Client: The target is the phosphatase-like domain of a beta-lactamase hydrolase-like protein from Alphaproteobacteria.

Target sequence: MDIRRISEDYAVSPQIAVEDVAAIKAAGFRSVVCNRPDGEDAGQPPVAAIAEAAKAAGLDFRHVPVVSGAMTMDDVTAMAAALKDLPGPVFAYCRSGTRSANLYGFIKERGL

Starting minibinder: SLREEIEEMEREFPGDARLILRMLRRRLEELRRRGVGNRELIRRGRRLFRQMVRNYGNDDEAFERVMRRAERRFERAIRMMERMDR

Co-folded model of the target and the binder:
Amino acid sequence: MDIRRISEDYAVSPQIAVEDVAAIKAAGFRSVVCNRPDGEDAGQPPVAAIAEAAKAAGLDFRHVPVVSGAMTMDDVTAMAAALKDLPGPVFAYCRSGTRSANLYGFIKERGL
Amino acid sequence: SLREEIEEMEREFPGDARLILRMLRRRLEELRRRGVGNRELIRRGRRLFRQMVRNYGNDDEAFERVMRRAERRFERAIRMMERMDR
């Protein structure tokens, strides 16, 4: 599991497996956000499976999908709202972690 | 002006590229409001855009082609403004 910490409250990662959720909880995260639409790659874990595992581990979960290369200001706004609602520290993932990191960068640049 | 060129590019380029250009325009507008002169704005704009493209890059090949086109378009605008500012 390749965790990249952006701030005290926010870290990003490539795609995770259901089995990774226990380690995310153990690392002290309180919430998980998926920024990846279902069905991008063959063998991609369904977001519902990750959400179920997160809930079972006592983590809050949010799906804020962003289409690769097609990020919009609505996506940034939706992610900002999610981060406002969710207990930190937040663990966000997509395919490579890049969308999750970029969302955070745009949120901070906008002062959201 | 550089602002006008960036606004035009915002309409021409979609997705992540548009967000990057909007962020650049807002940064440059803030610097101008703080009294930064036109020659220095051009210099910082070039540096900021290159940095933003590196920071907000995507490993999607189609996206990278769009970003390279945006970089070339931006550099042309910058060079034209540098000639006009002497």

All structures and binding effects here are computed predictions, not measurements.

Does editing the binder's Met23 to Leu and Arg26 to Phe make it bind better?

Consultant: No, predicted binding is far worse, so the starting design remains the parent. In the binder's second helix, Met23 lies against the target's Phe106 and Glu109, and Arg26 sits near the target's like-charged Arg110. Removing that repulsion looks sensible, but the variant has no reliable pose to show what goes wrong.

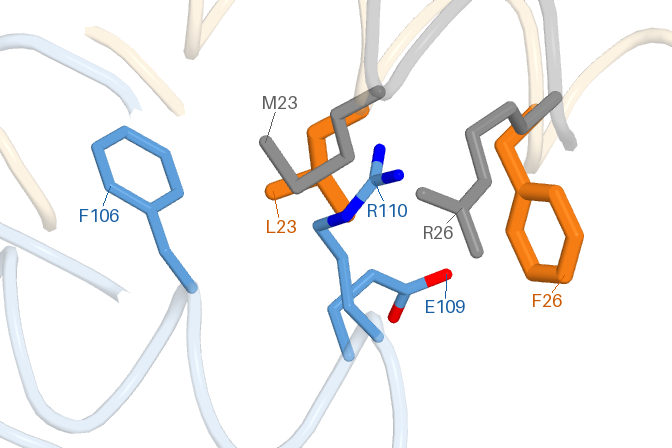
Met23 to Leu and Arg26 to Phe near target Phe106, Glu109 and Arg110, with old side chains gray, new ones orange and target residues blue. These views use one predicted model apiece and draw its polar contacts as dashes; some don't hold up in repeat predictions, and the text doesn't count them.

Client: Should Asp16 to Glu with Asp59 to Glu be avoided?

Consultant: No, the pair boosts predicted binding and becomes the parent. Position 16 trades hydrogen bonds to the target's Ala70 and Met71 backbone for one to its Asn102. In a binder loop, Asp59 only grazes the target's Ser96, whereas Glu59 hydrogen-bonds to its Ser68 and forms salt bridges with its Arg95 and Arg99. The extra reach plausibly helps, though either edit could be responsible.

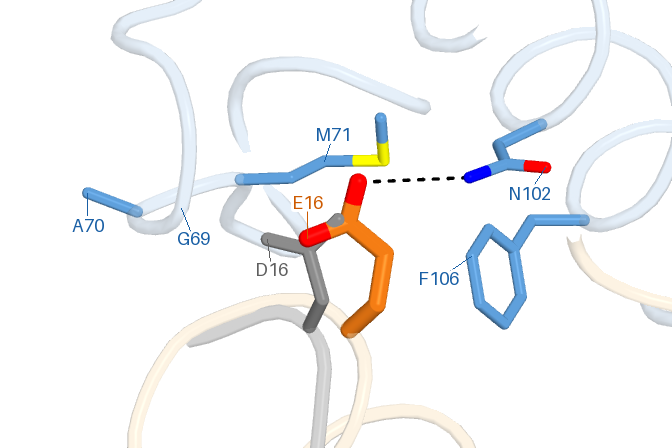
Asp16 to Glu near target Gly69, Ala70, Met71, Asn102 and Phe106.

Client: Do Gly15 to Tyr and Glu59 to Trp strengthen the binder's hold?

Consultant: No, the predicted hold is far weaker, and the placement uncertain. Gly15 skims the target's Gly69 to Met71 loop, where a ring may not fit, and tryptophan cannot replace Glu59's salt bridges.

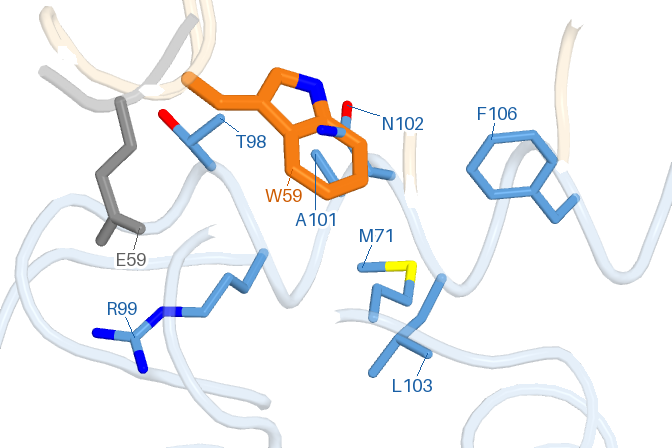
Glu59 to Trp, overlaid on the parent's pose, near target Thr98, Arg99 and Asn102.

Client: Does Tyr56 to Phe with Glu59 to Ala improve binding?

Consultant: No, it is expected to bind much worse, with no dependable pose. The binder's loop residue Tyr56 rests on the target's Asn102 and Phe106 and hydrogen-bonds to its Gly105 backbone. Phenylalanine drops the hydroxyl while alanine removes the acid at 59, so the costs cannot be separated.

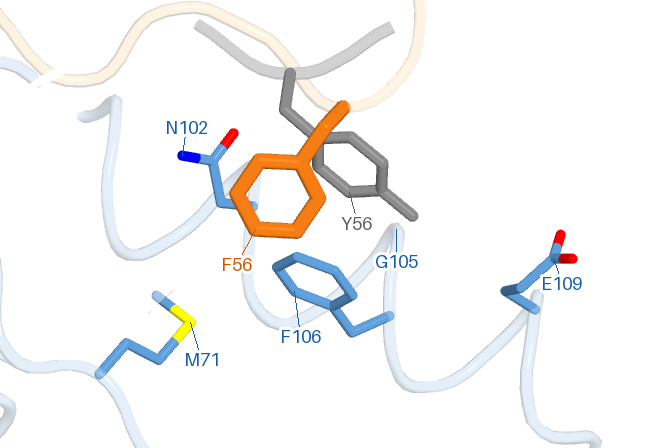
Tyr56 to Phe, overlaid on the parent's pose, near target Asn102, Gly105 and Phe106.

Client: Should I steer clear of Glu16 to Trp with Phe63 to Leu?

Consultant: Yes, predicted binding drops sharply and no clear pose emerges. Glu16 bonds to the target's Asn102, and Phe63, in the binder's fourth helix, covers the target's Gly69. A bulky indole may crowd a site suited to a small acid.

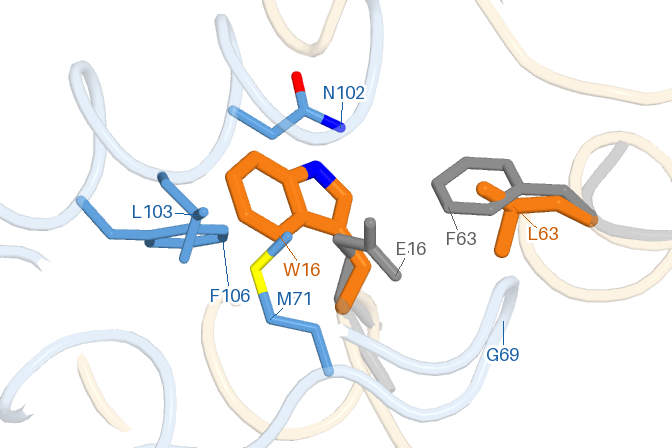
Glu16 to Trp and Phe63 to Leu, overlaid on the parent's pose, near target Gly69, Met71 and Asn102.

Client: Do Ile20 to Met and Glu59 to Asp tighten the hold?

Consultant: No, modelled binding gets weaker. Both side chains at 20 touch the target's Phe106. Asp59 keeps the salt bridge to the target's Arg99 but not to its Arg95, and the binder's Glu16 and Gly57 lose their bonds to the target's Asn102. The shorter acid may pull the loop out of position, despite some new hydrogen bonds.

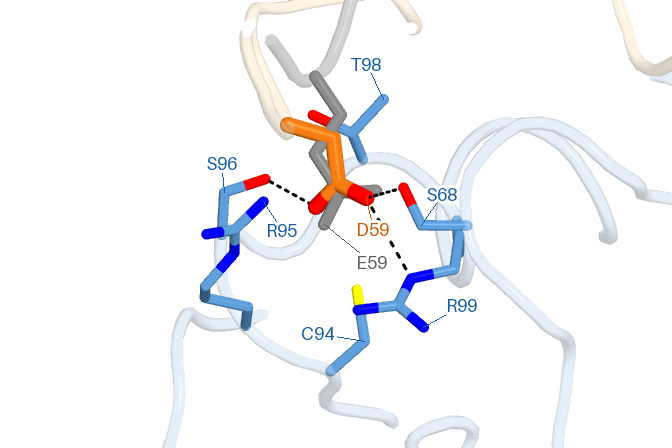
Glu59 to Asp near target Ser68, Arg95, Ser96, Thr98 and Arg99.

Client: Does Leu48 to Ile make it bind better?

Consultant: Yes, predicted binding goes up, making this the parent. Neither residue, in the binder's third helix, steadily touches the target, and the binder's Arg27 loses its salt bridge to the target's Glu109. The contacts don't explain the gain.

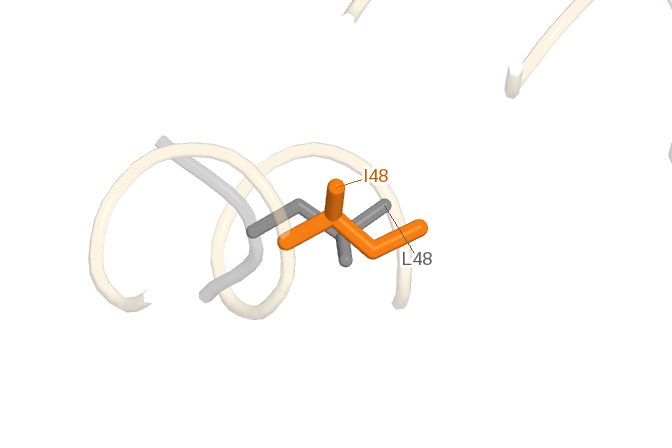
Leu48 to Ile, with no target residue close enough to draw.

Client: Is Glu16 to Asp with Phe63 to Gln something to avoid?

Consultant: No, it brings a large predicted gain and is carried forward. Asp16 keeps the bond to the target's Asn102. Gln63 still lies on the target's Gly69 and adds a hydrogen bond to its Ser68, so an amide may suit that polar loop better than a ring. The binder's Arg27 also regains its salt bridge. Neither edit can take sole credit.

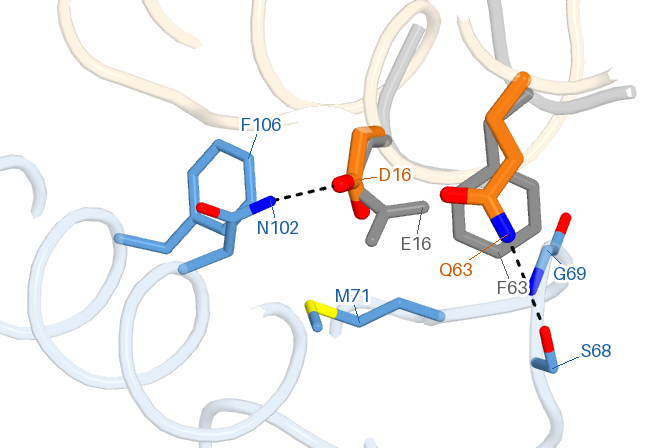
Glu16 to Asp and Phe63 to Gln near target Ser68, Gly69, Asn102 and Phe106.

Client: Do Leu19 to Ile, Tyr56 to Arg and Gly57 to Ala strengthen the hold?

Consultant: No, predicted binding stays roughly where it was, and the parent stands. Like leucine, Ile19 nestles against the target's Met71, Thr72, Met73 and Phe106. Arg56 loses tyrosine's hydrogen bonds but still lies along the target's Asn102 and Phe106, and Ala57 preserves the backbone bond to that asparagine. The packing seems to tolerate these substitutes.

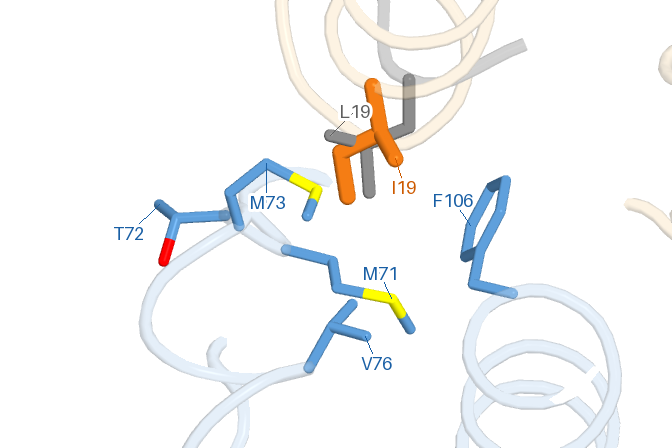
Leu19 to Ile near target Met71, Thr72, Met73 and Phe106.

Client: Is binding better with Leu24 to Val and Gly57 to Gln?

Consultant: No, it is predicted to be worse. Position 24 has no lasting target contact either way. Gln57 keeps its backbone bond and reaches the target's Arg4, while the binder's Asp16 shifts from the target's Asn102 toward its Met71. These contacts offer no clear cause.

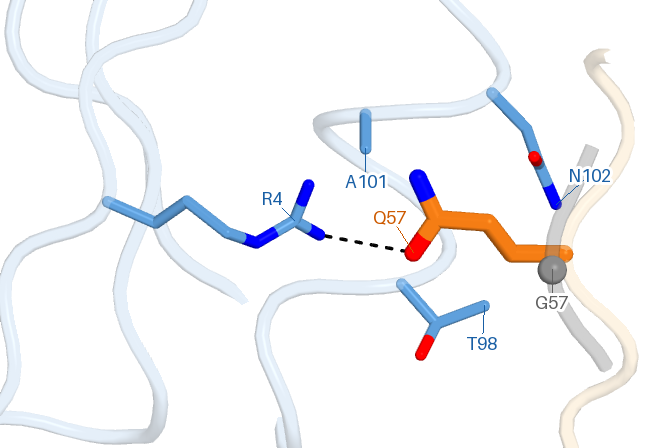
Gly57 to Gln near target Arg4, Thr98 and Asn102.

Client: Should Arg26 to Lys with Glu59 to Ala be avoided?

Consultant: Yes, computed binding falls steeply, leaving no trustworthy pose. Lysine keeps a positive charge at the position facing the target's Arg110, while alanine again removes Glu59's hydrogen bond and salt bridges. I suspect the missing acid matters more.

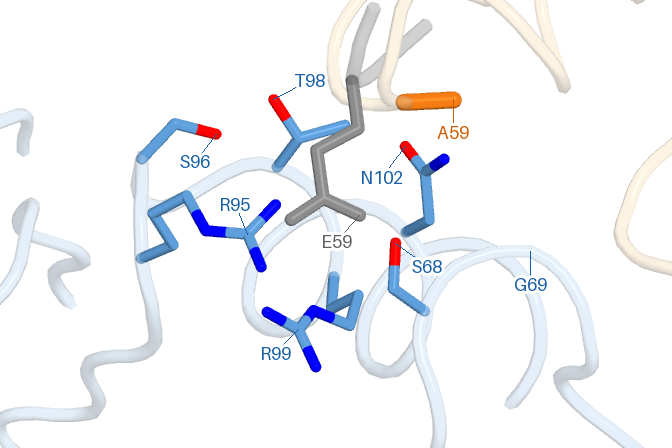
Glu59 to Ala, overlaid on the parent's pose, near target Ser68, Arg95 and Arg99.

Client: Does the binder hold on harder with Leu19 to Phe, Arg27 to Gln and Tyr56 to Glu?

Consultant: No, predicted binding is much weaker and the pose is unresolved. The edits enlarge a hydrophobic contact, remove the charge paired with the target's Glu109, and put an acid at the position facing its Phe106. Any of them could hurt.

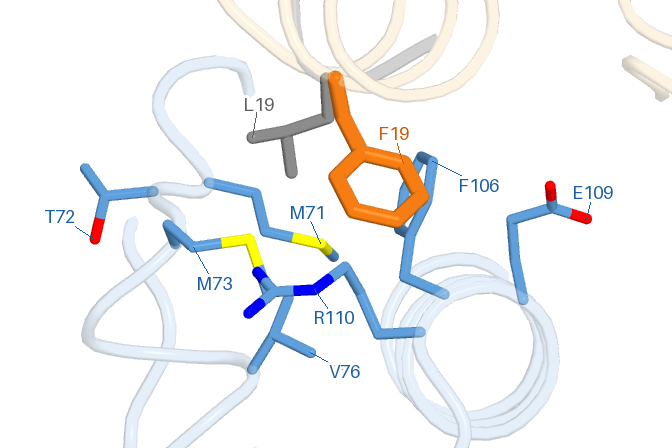
Leu19 to Phe, overlaid on the parent's pose, near target Met71, Met73, Val76 and Phe106.

Client: Does Leu19 to Phe with Glu59 to Asp help binding?

Consultant: No, it binds far worse in the predictions. Phe19 keeps leucine's contacts and also reaches the target's Val76. Asp59, however, bonds only to the target's Ser96, giving up both arginine salt bridges. The added packing apparently cannot compensate, and the ring may carry its own cost.

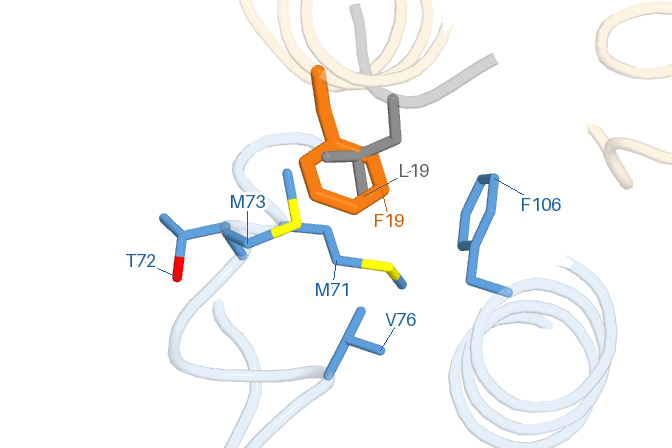
Leu19 to Phe near target Met71, Thr72, Met73, Val76 and Phe106.

Client: Should Gln63 to Arg be avoided?

Consultant: Yes, this edit alone causes a large predicted drop, with no settled pose. Gln63 fits against the target's Ser68 and Gly69. Arginine is longer and may also bring positive charge too close to the target's Arg95 and Arg99.

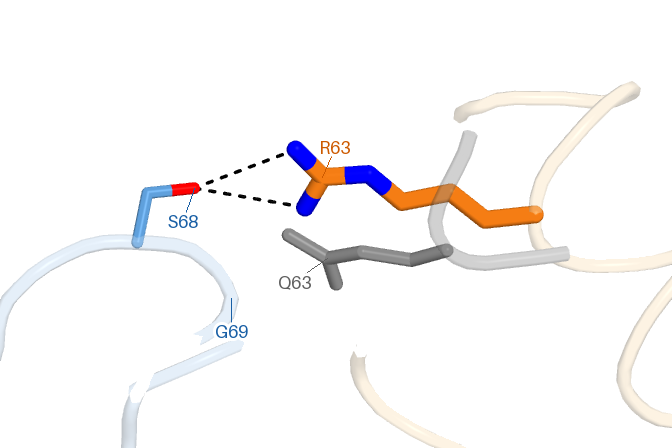
Gln63 to Arg near target Ser68 and Gly69.

Client: Does Arg27 to Tyr strengthen the hold?

Consultant: No, modelled binding gets far weaker. Tyrosine lies against the target's Glu109 and Arg110 and bonds to the former's backbone, but the salt bridge disappears and the binder shifts. This position seems to prefer a flexible positive side chain.

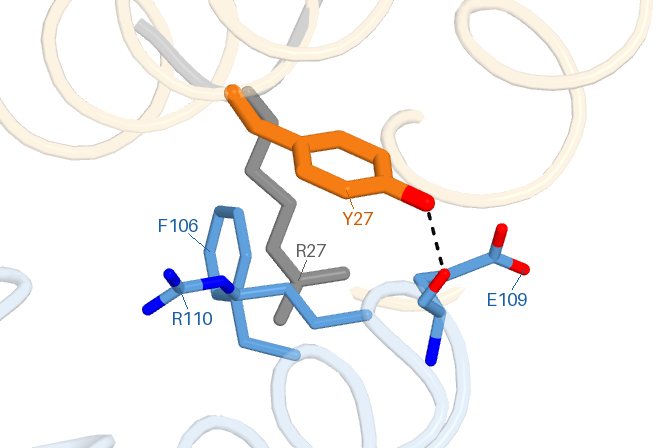
Arg27 to Tyr near target Phe106, Glu109 and Arg110, with the parent overlaid on the new pose.

Client: Do Leu19 to Tyr, Ile20 to Ala and Arg22 to Gln make it bind better?

Consultant: No, binding is expected to be much worse, and the placement is doubtful. Arg22 only brushes the target's Met73, but Leu19 and Ile20 both press on its Phe106. Adding a polar ring while shrinking its neighbor probably spoils that hydrophobic fit.

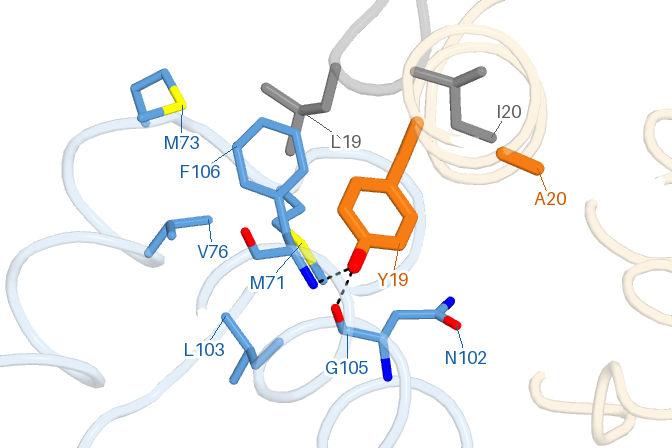
Leu19 to Tyr and Ile20 to Ala near target Met71, Met73 and Phe106.

Client: Should I avoid Arg22 to Glu, Met23 to Ile and Arg26 to Val?

Consultant: No, together they raise predicted binding and give a new parent. Glu22 remains peripheral, and Ile23 keeps methionine's contacts with the target's Met73, Phe106, Glu109 and Arg110. Val26 touches that arginine without repelling it, and the binder's Asp16 moves to the target's Met71 backbone. Charge relief may help, but the first round also removes Arg26 and fares poorly, so size or the accompanying edits likely matter.

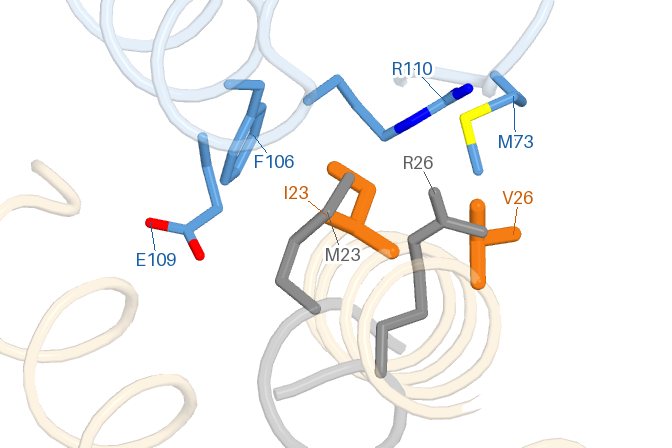
Met23 to Ile and Arg26 to Val near target Met73, Phe106, Glu109 and Arg110.

Client: Do Asp16 to Glu and Arg27 to Lys tighten the hold?

Consultant: No, predicted binding stays about the same, so the parent is kept. Glu16 exchanges bonds to the target's Ala70 and Met71 backbone for one to its Asn102. Lys27 loses a backbone bond to the target's Glu109 but keeps the salt bridge. Preserving both charges seems sufficient.

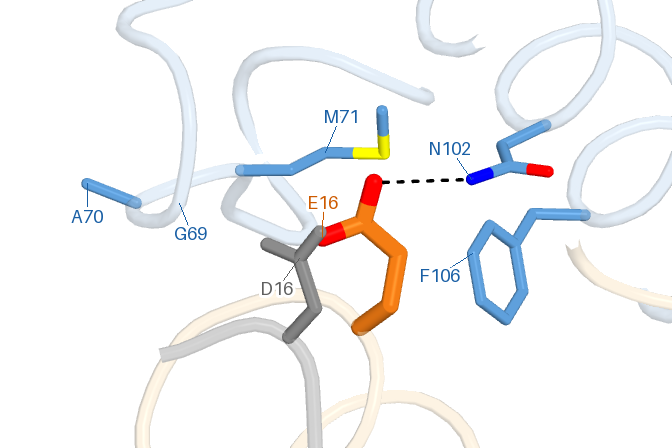
Asp16 to Glu near target Gly69, Ala70, Met71, Asn102 and Phe106.

Client: Does Met52 to Phe with Gly57 to Phe improve binding?

Consultant: No, predicted binding is far worse. In the binder's third helix, Phe52 retains methionine's contacts with the target's Phe106 and Glu109, but Phe57 loses the backbone bond to its Asn102. The binder's Ile23 and Arg27 also lose packing on the target's Glu109, suggesting that the added bulk displaces the second helix.

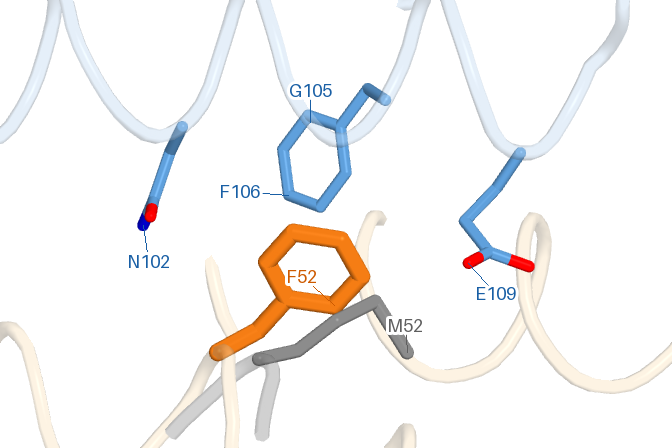
Met52 to Phe near target Gly105, Phe106 and Glu109, with the parent overlaid on the new pose.

Client: Which design is best overall?

Consultant: The parent carrying Arg22 to Glu, Met23 to Ile, Arg26 to Val, Leu48 to Ile, Asp59 to Glu and Phe63 to Gln. It is predicted to bind far better than the start, with a confidently modelled interface.

Final sequence: SLREEIEEMEREFPGDARLILEILRVRLEELRRRGVGNRELIRRGRRIFRQMVRNYGNEDEAQERVMRRAERRFERAIRMMERMDR

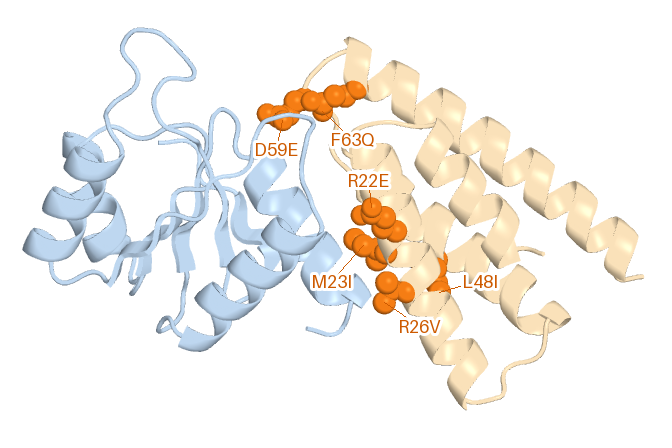
The final complex, with the target pale blue, the binder pale orange and side chains that differ from the start as orange spheres.

Client: What does this target want from a binder?

Consultant: The predictions favor aliphatic side chains at binder positions 19, 20, 23 and 52, covering the target's patch around Met71, Met73 and Phe106. The binder's Tyr56 adds packing, Gly57 bonds to the target's Asn102 through its backbone, and isoleucine is preferred at 48.

Around that patch, they favor glutamate at binder position 59 for the target's Ser68 and Arg99, either acid at 16, arginine or lysine at 27 for the target's Glu109, valine at 26 beside its Arg110, and glutamine at 63.

The clearest things to avoid are arginine at 63 and tyrosine at 27, each tested alone. Shortening or removing Glu59 and putting rings at 15, 16, 19, 26, 52 or 57 also accompany weaker predicted binding, though always alongside other edits.